Biochemist: The target is a MerR family DNA-binding transcriptional regulator from Megamonas, possibly just one domain of it: MDKQYSIREVSAKFNLPASTLRYYEEVGILTDIPRNSSGKRIYLEKHINRVMYSHHFRYRLEVEASCSIQLLL

The starting design is a 79-residue minibinder: DDEERLDIGIHFFKHAVKKKNPTRARHILLILKDLFRKIPPSSKEGKKAYKTLRKIAKKAKNKPSLIDIYEAIAKFLAD

Here is the predicted structure of the unmutated complex.
Amino acid sequence: MDKQYSIREVSAKFNLPASTLRYYEEVGILTDIPRNSSGKRIYLEKHINRVMYSHHFRYRLEVEASCSIQLLL
Amino acid sequence: DDEERLDIGIHFFKHAVKKKNPTRARHILLILKDLFRKIPPSSKEGKKAYKTLRKIAKKAKNKPSLIDIYEAIAKFLAD
């Protein structure tokens, strides 16, 4: 059964600003996000999984940038 | 799920191309290379990713502002 999350709940779950979640929509990582009758985003478990993988990818990208800097030493 | 990571990486790569950021694009390609050790390029997911990269490279080849990104993709595909 899929639990539903508000943008604030997802933001709190990952300690990410709502602007980062909107950025993931812009990039195309988060698609097909339902809206309730008030127009508020309803995140499903599949969206939570994509946020999780995106958060880990961004972390890996920061590590790669650090390794590139260390190659100059 | 390695398939999910690959798809996400491709989306971040497309964004780096849009922003004309070759340094970021190269770092993303390094992560994708590591994922391909787990997902063979001959797999369905690997073929889709390579097709997307070839398509981006074809468009980048004719744009002087994207020549560094084109060269990064070409080097990656030669692997």
């Amino acid at each position: 059964m899929d639990k539903q999350y508000s943008i604030r709940e997802v933001s709190a779950k990952f300690n990410l600003p709502a602007s980062t979640l909107r950025y993931y929509e812009e990039v195309g990582i988060l698609t097909d996000i339902p809206r309730n009758s008030s127009g508020k985003r309803i995140y499903l478990e599949k969206h939570i999984n994509r946020v999780m993988y995106s958060h880990h990818f961004r972390y890996r990208l920061e590590v790669e940038a650090s390794c590139s800097i260390q190659l100059l030493l | 799920d390695d398939e999910e990571r690959l798809d996400i990486g491709i989306h971040f790569f497309k964004h780096a191309v849009k922003k004309k950021n070759p340094t970021r694009a190269r770092h993303i390609l390094l992560i994708l290379k590591d994922l391909f050790r787990k997902i063979p390029p001959s797999s369905k997911e690997g073929k889709k990713a390579y097709k997307t990269l070839r398509k981006i490279a074809k468009k980048a080849k004719n744009k002087p502002s994207l020549i560094d990104i084109y060269e990064a993709i070409a080097k990656f595909l030669a692997d």

How does it sit on the target?

Structural biologist: Every structure and binding outcome here is a computer prediction, not a measurement. On the binder's first helix, Ile8 and Phe12 share a largely hydrophobic patch around target Ile29, Ser54 and Phe57, while Glu4 and Asp7 pair with target Arg50. Its second helix lays Ile28 and Ile31 against target Phe57 and Leu61.

Biochemist: What does p.Arg24Lys do in the binder's second helix?

Structural biologist: The predicted effect is neutral. Lysine keeps the positive charge and rests against target Leu61 as arginine does. The starting design remains the running best.

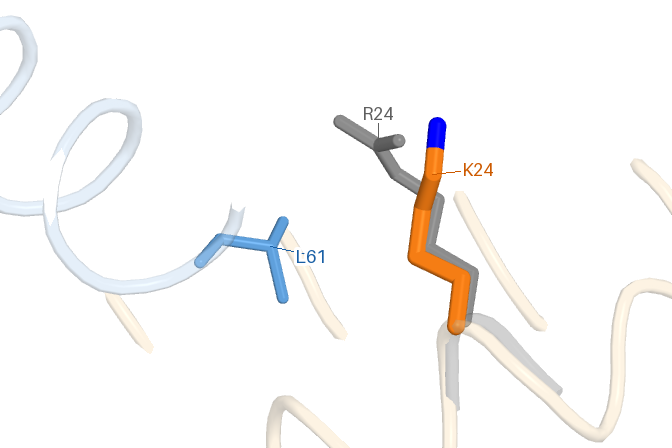
The p.Arg24Lys change beside target Leu61, with the old side chain gray, the new one orange and target residues blue. Each close-up shows one of several predicted models, with close polar atoms joined by dashes; the text goes by what most predictions agree on, which may be fewer bonds.

Biochemist: And p.His15Gln, in the first helix?

Structural biologist: It scores about level with the start and is not kept. Glutamine still touches target Val27 but loses histidine's hydrogen bond and packing with target Tyr23, suggesting those are dispensable.

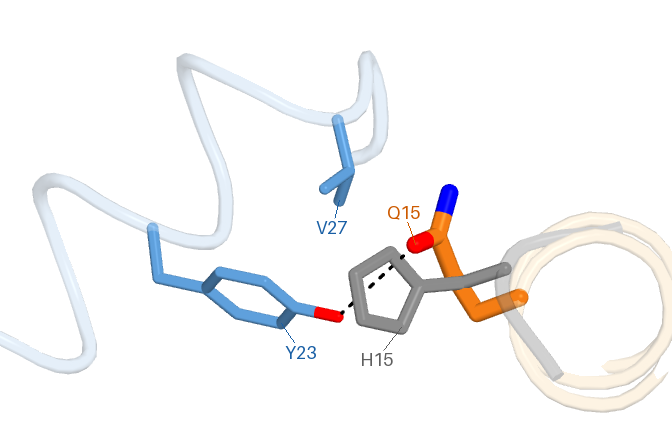
The p.His15Gln change with target Tyr23 and Val27.

Biochemist: What about p.Phe12His, a turn earlier?

Structural biologist: That is predicted to diminish binding. Phenylalanine nestles among target Tyr24, Ile29, Ser54, Phe57 and Arg58. A polar ring probably suits that patch poorly, though this mutant cannot be placed reliably enough to check.

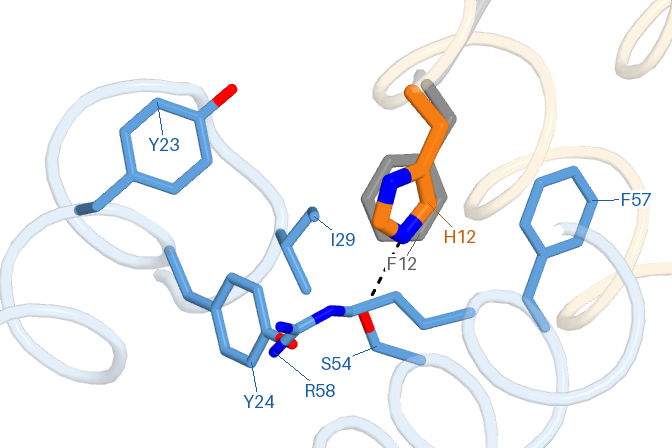
The p.Phe12His change with target Tyr24, Ile29 and Phe57.

Biochemist: How does p.Glu4Ile/p.His11Lys/p.Ile31Val fare?

Structural biologist: It scores above the start and becomes the running best. In the first helix, Ile4 gives up the salt bridge to target Arg50 but stays on target Tyr53. Lys11, like histidine, lies against target Gly28 and Ile29, although its charge is close to the similarly charged Arg50. In the second helix, the shorter Val31 loses touch with target Glu64. These contacts don't explain the gain, and no change can be credited alone.

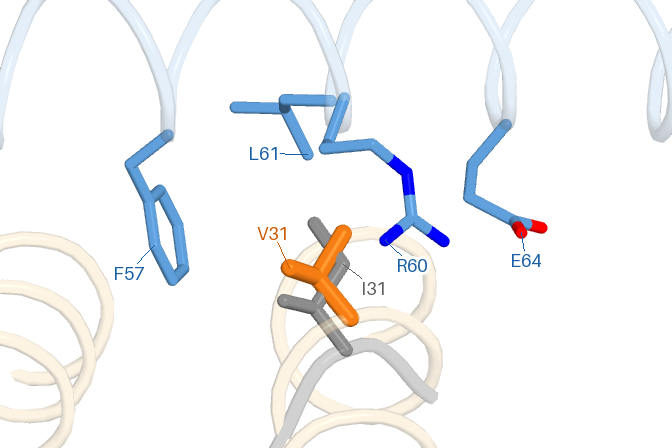
The p.Ile31Val change with target Phe57, Arg60, Leu61 and Glu64.

Biochemist: What follows from p.Leu35Asp, in the second helix?

Structural biologist: The predicted effect is positive, so it carries forward. Leucine only grazes target Phe57, whereas aspartate forms a salt bridge with target Arg60, taking over from binder Asp34. Binder Val31 also gains a backbone hydrogen bond to that arginine. Position 35 may be better placed to meet its charge.

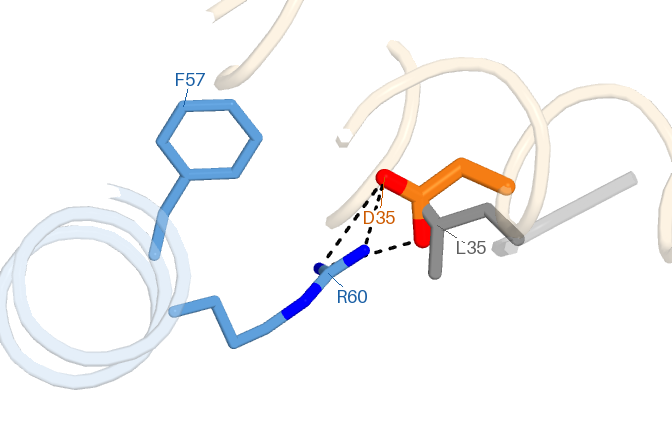
The p.Leu35Asp change with target Phe57 and Arg60.

Biochemist: And p.Ile28Leu, on the same helix?

Structural biologist: This mutant is less likely to bind, by the model. Both isomers contact target Phe57 and Leu61, so the partners don't explain it. Perhaps isoleucine's branching fits more snugly.

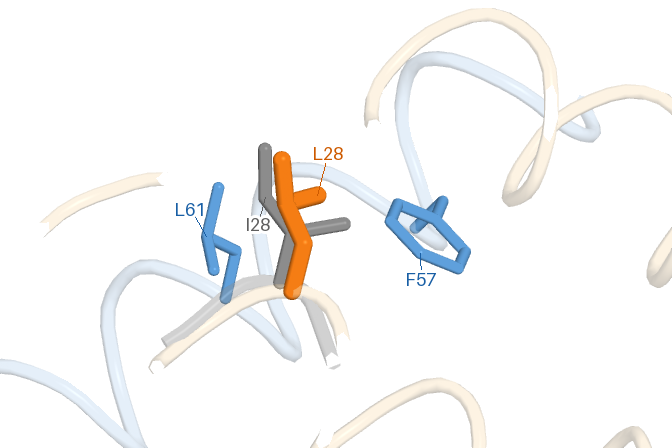
The p.Ile28Leu change with target Phe57 and Leu61.

Biochemist: What happens with p.Asp1Trp, at the binder's N-terminus?

Structural biologist: It scores far below the running best. Tryptophan leans on target Asn49 and Tyr53, but Asp1's backbone hydrogen bond to that tyrosine disappears. The bulky ring may displace the terminus.

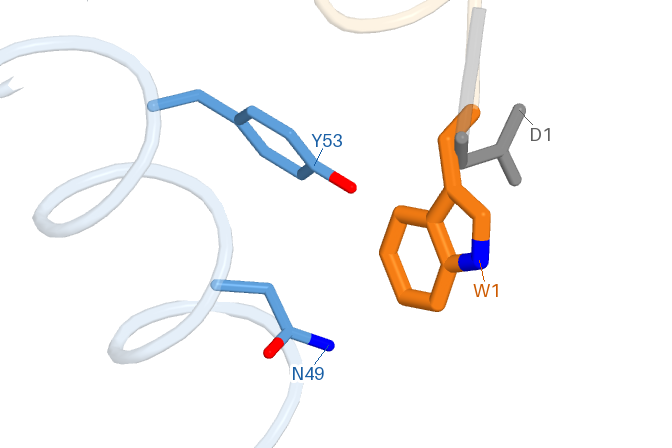
The p.Asp1Trp change with target Asn49 and Tyr53.

Biochemist: How about p.Lys11Phe/p.Arg24Leu?

Structural biologist: The predicted effect is strongly negative. Binder position 11 trades target Gly28 for Val27, and position 24 goes from skimming target Tyr23 and Leu61 to touching Leu71. Meanwhile, binder Phe12 loses target Tyr23 and Tyr24, and binder Lys19 loses its salt bridge to target Glu26. The first helix may be unsettled, but neither change is isolated.

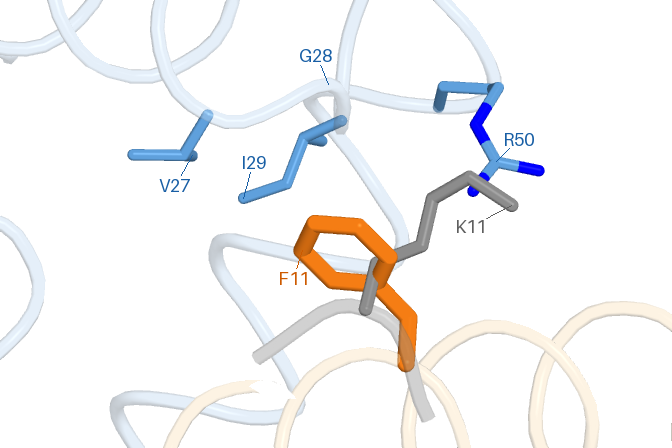
The p.Lys11Phe change with target Val27, Gly28, Ile29 and Arg50.

Biochemist: And p.Phe12Leu/p.Ile69Val?

Structural biologist: The pair is predicted to diminish binding. Leu12 keeps target Tyr23, Ile29 and Phe57 but misses Tyr24, Val27, Ser54 and Arg58. Position 69, in the binder's fourth helix, has no lasting contact with the target either way, so the lost ring is the likelier, though unproven, cause.

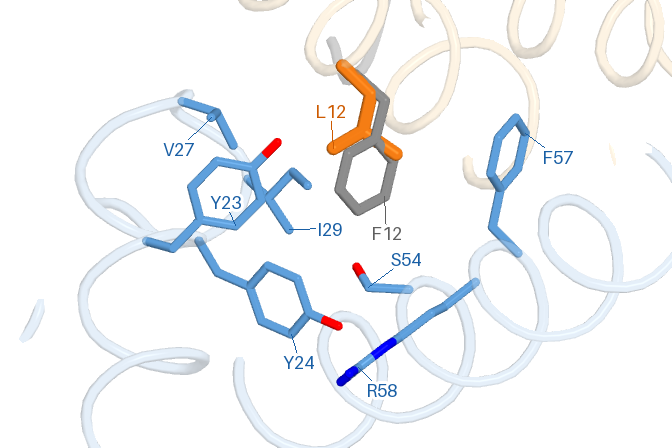
The p.Phe12Leu change with target Tyr24, Ile29, Phe57 and Arg58.

Biochemist: Where does p.Ile8Leu/p.His27Gln/p.Asp35Glu land?

Structural biologist: It scores far below the running best. Beforehand, Ile8 sits among target Ile29, Arg50, Tyr53 and Ser54, His27 touches target Ala65, and Asp35 pairs with target Arg60. Afterwards, the binder's placement is uncertain. Side-chain shape and length may matter even where the chemistry is similar, but the blame cannot be divided.

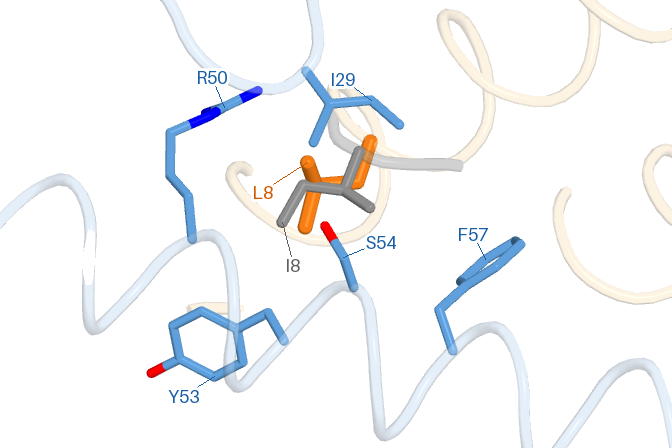
The p.Ile8Leu change with target Ile29, Arg50, Tyr53 and Ser54.

Biochemist: What does p.His15Gly do?

Structural biologist: It is predicted to boost binding and joins the running best. Histidine's hydrogen bond to target Glu26 goes, and glycine merely brushes target Tyr23 and Val27. Binder Lys18 takes over the Glu26 salt bridge from binder Lys19, which settles against Tyr23. Glycine usually destabilizes helices, but here it may give its neighbours room to rearrange.

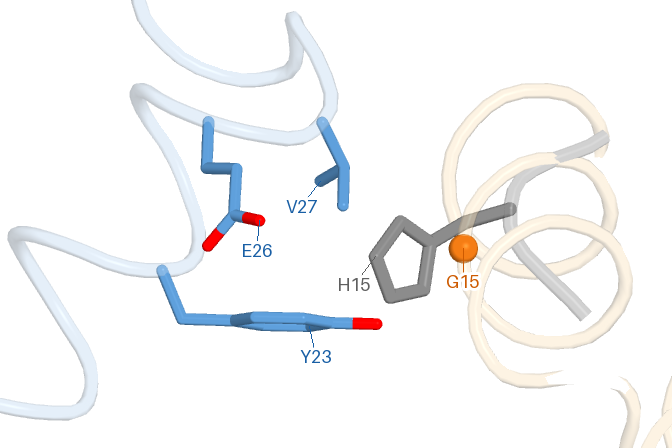
The p.His15Gly change with target Tyr23, Glu26 and Val27.

Biochemist: And p.Leu30Ser, in the second helix?

Structural biologist: Predicted binding is essentially unchanged, so leucine stays. Serine replaces packing against target Glu64 with a hydrogen bond, and binder His27 picks up target Leu61 and Glu64. Gains and losses may cancel.

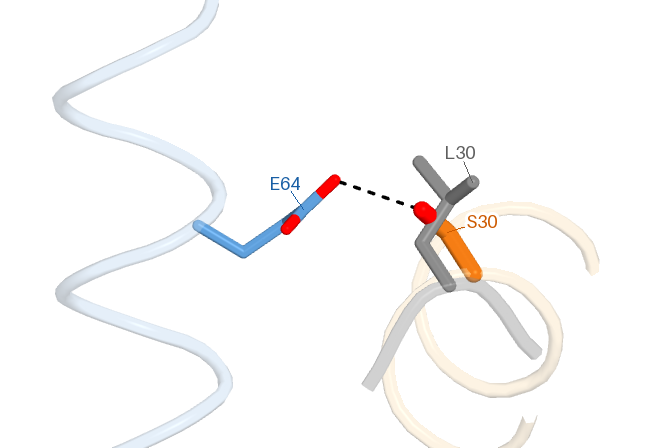
The p.Leu30Ser change with target Glu64.

Biochemist: What about p.Asp34Thr, a turn along?

Structural biologist: It scores about the same and is set aside. Either residue hardly reaches target Arg60, probably because binder Asp35 now engages it.

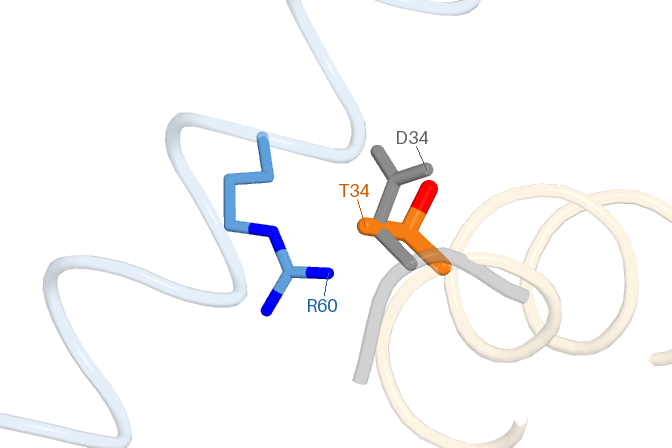
The p.Asp34Thr change with target Arg60.

Biochemist: How does p.Ile4Ser/p.Arg5Phe/p.Ile8Thr compare?

Structural biologist: By the model, it is much less likely to bind. All three original first-helix residues contact target Tyr53, with Ile8 also reaching target Ile29 and Phe57. Swapping isoleucines for small polar residues plausibly weakens that packing, but there is no dependable structure, and Phe5 could contribute.

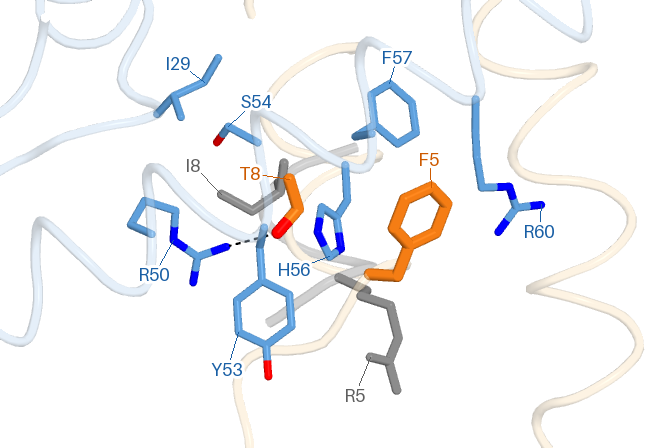
The p.Arg5Phe/p.Ile8Thr changes with target Ile29, Tyr53 and Phe57.

Biochemist: And p.Asp1Pro/p.Leu30Pro?

Structural biologist: The predicted effect is negative. Pro1 touches target Tyr53 without the backbone hydrogen bond, and position 30 loses its hold on target Glu64. Proline may also distort the second helix, so either change could be responsible.

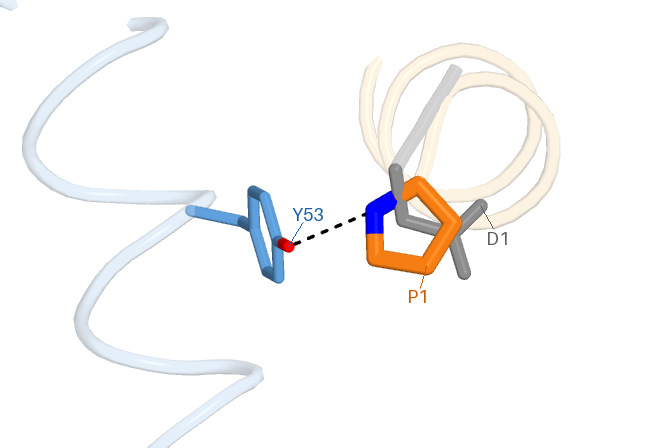
The p.Asp1Pro change with target Tyr53.

Biochemist: What comes of p.Asp1Phe?

Structural biologist: It is predicted to diminish binding sharply. The backbone hydrogen bond to target Tyr53 is lost again, and the ring finds no steady partner. Aspartate, often favorable at the start of a helix, may position the backbone for that bond.

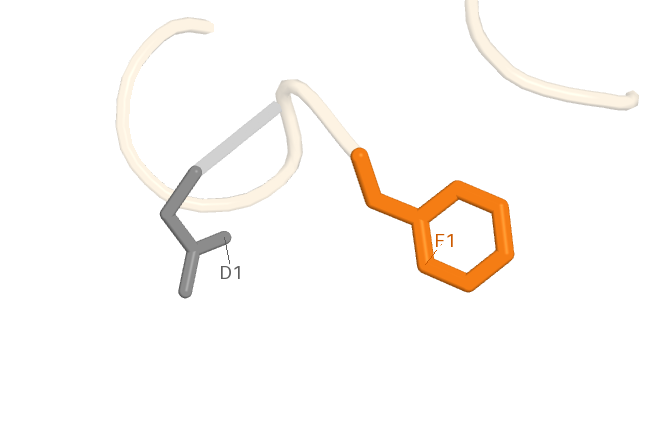
The p.Asp1Phe change, with the old binder laid onto the new pose and no target residue near enough to draw.

Biochemist: How about p.Arg24Leu/p.Leu30Lys?

Structural biologist: This mutant scores above the running best and replaces it. Arg24 scarcely meets target Leu61, whereas Leu24 rests on target Leu72. Lys30 preserves the packing against target Glu64 and adds a salt bridge. Binder Asn21 gains a hydrogen bond to the Leu72 backbone, and binder His27 gains one to Glu64. Neither change is isolated, and Leu24 also appears in the poor mutant with Phe11, so its value may depend on context.

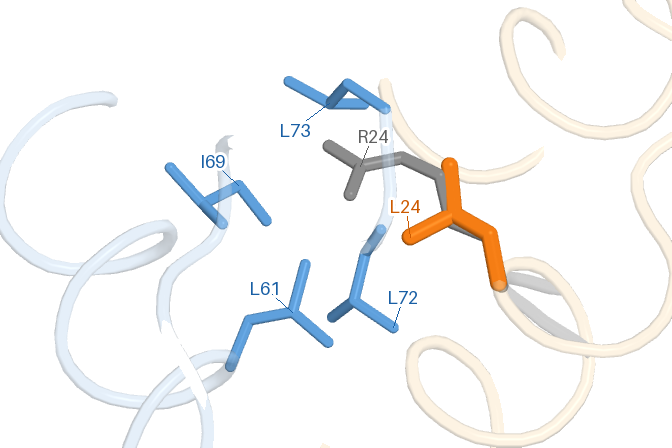
The p.Arg24Leu change with target Leu61, Ile69, Leu72 and Leu73.

Biochemist: Which design is best overall?

Structural biologist: That one, carrying p.Glu4Ile/p.His11Lys/p.His15Gly/p.Arg24Leu/p.Leu30Lys/p.Ile31Val/p.Leu35Asp. It scores far above the start, with a confidently predicted interface. Its sequence is: DDEIRLDIGIKFFKGAVKKKNPTLARHILKVLKDDFRKIPPSSKEGKKAYKTLRKIAKKAKNKPSLIDIYEAIAKFLAD

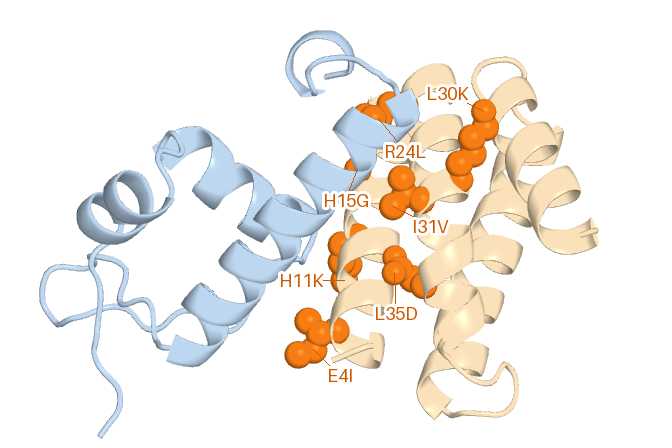
The whole final complex, with the target pale blue, the binder pale orange and side chains that differ from the start as orange spheres.

Biochemist: So what does this target want from a binder?

Structural biologist: The predictions favor a closely fitted hydrophobic centre. That means the binder's Ile8 and aromatic Phe12 against target Ile29 and Phe57, with beta-branched Ile28 and Val31 over target Phe57 and Leu61. Target Tyr53 takes packing from binder Ile4 and Arg5, plus a backbone hydrogen bond from Asp1.

Around that centre, they favor complementary charges: binder Asp7 and Asp35 facing target Arg50 and Arg60, and binder Lys18 and Lys30 facing target Glu26 and Glu64. Glycine is preferred at binder position 15, position 34 tolerates losing its charge, and Lys11 and Leu24, like Ile4, Lys30 and Val31, are supported only in combination.

They argue against aromatic residues at position 1, histidine at 12 and leucine at 28. With less certainty, since those changes come in groups, they also discourage replacing Ile8, or putting phenylalanine at 11, leucine at 12 or proline in the second helix.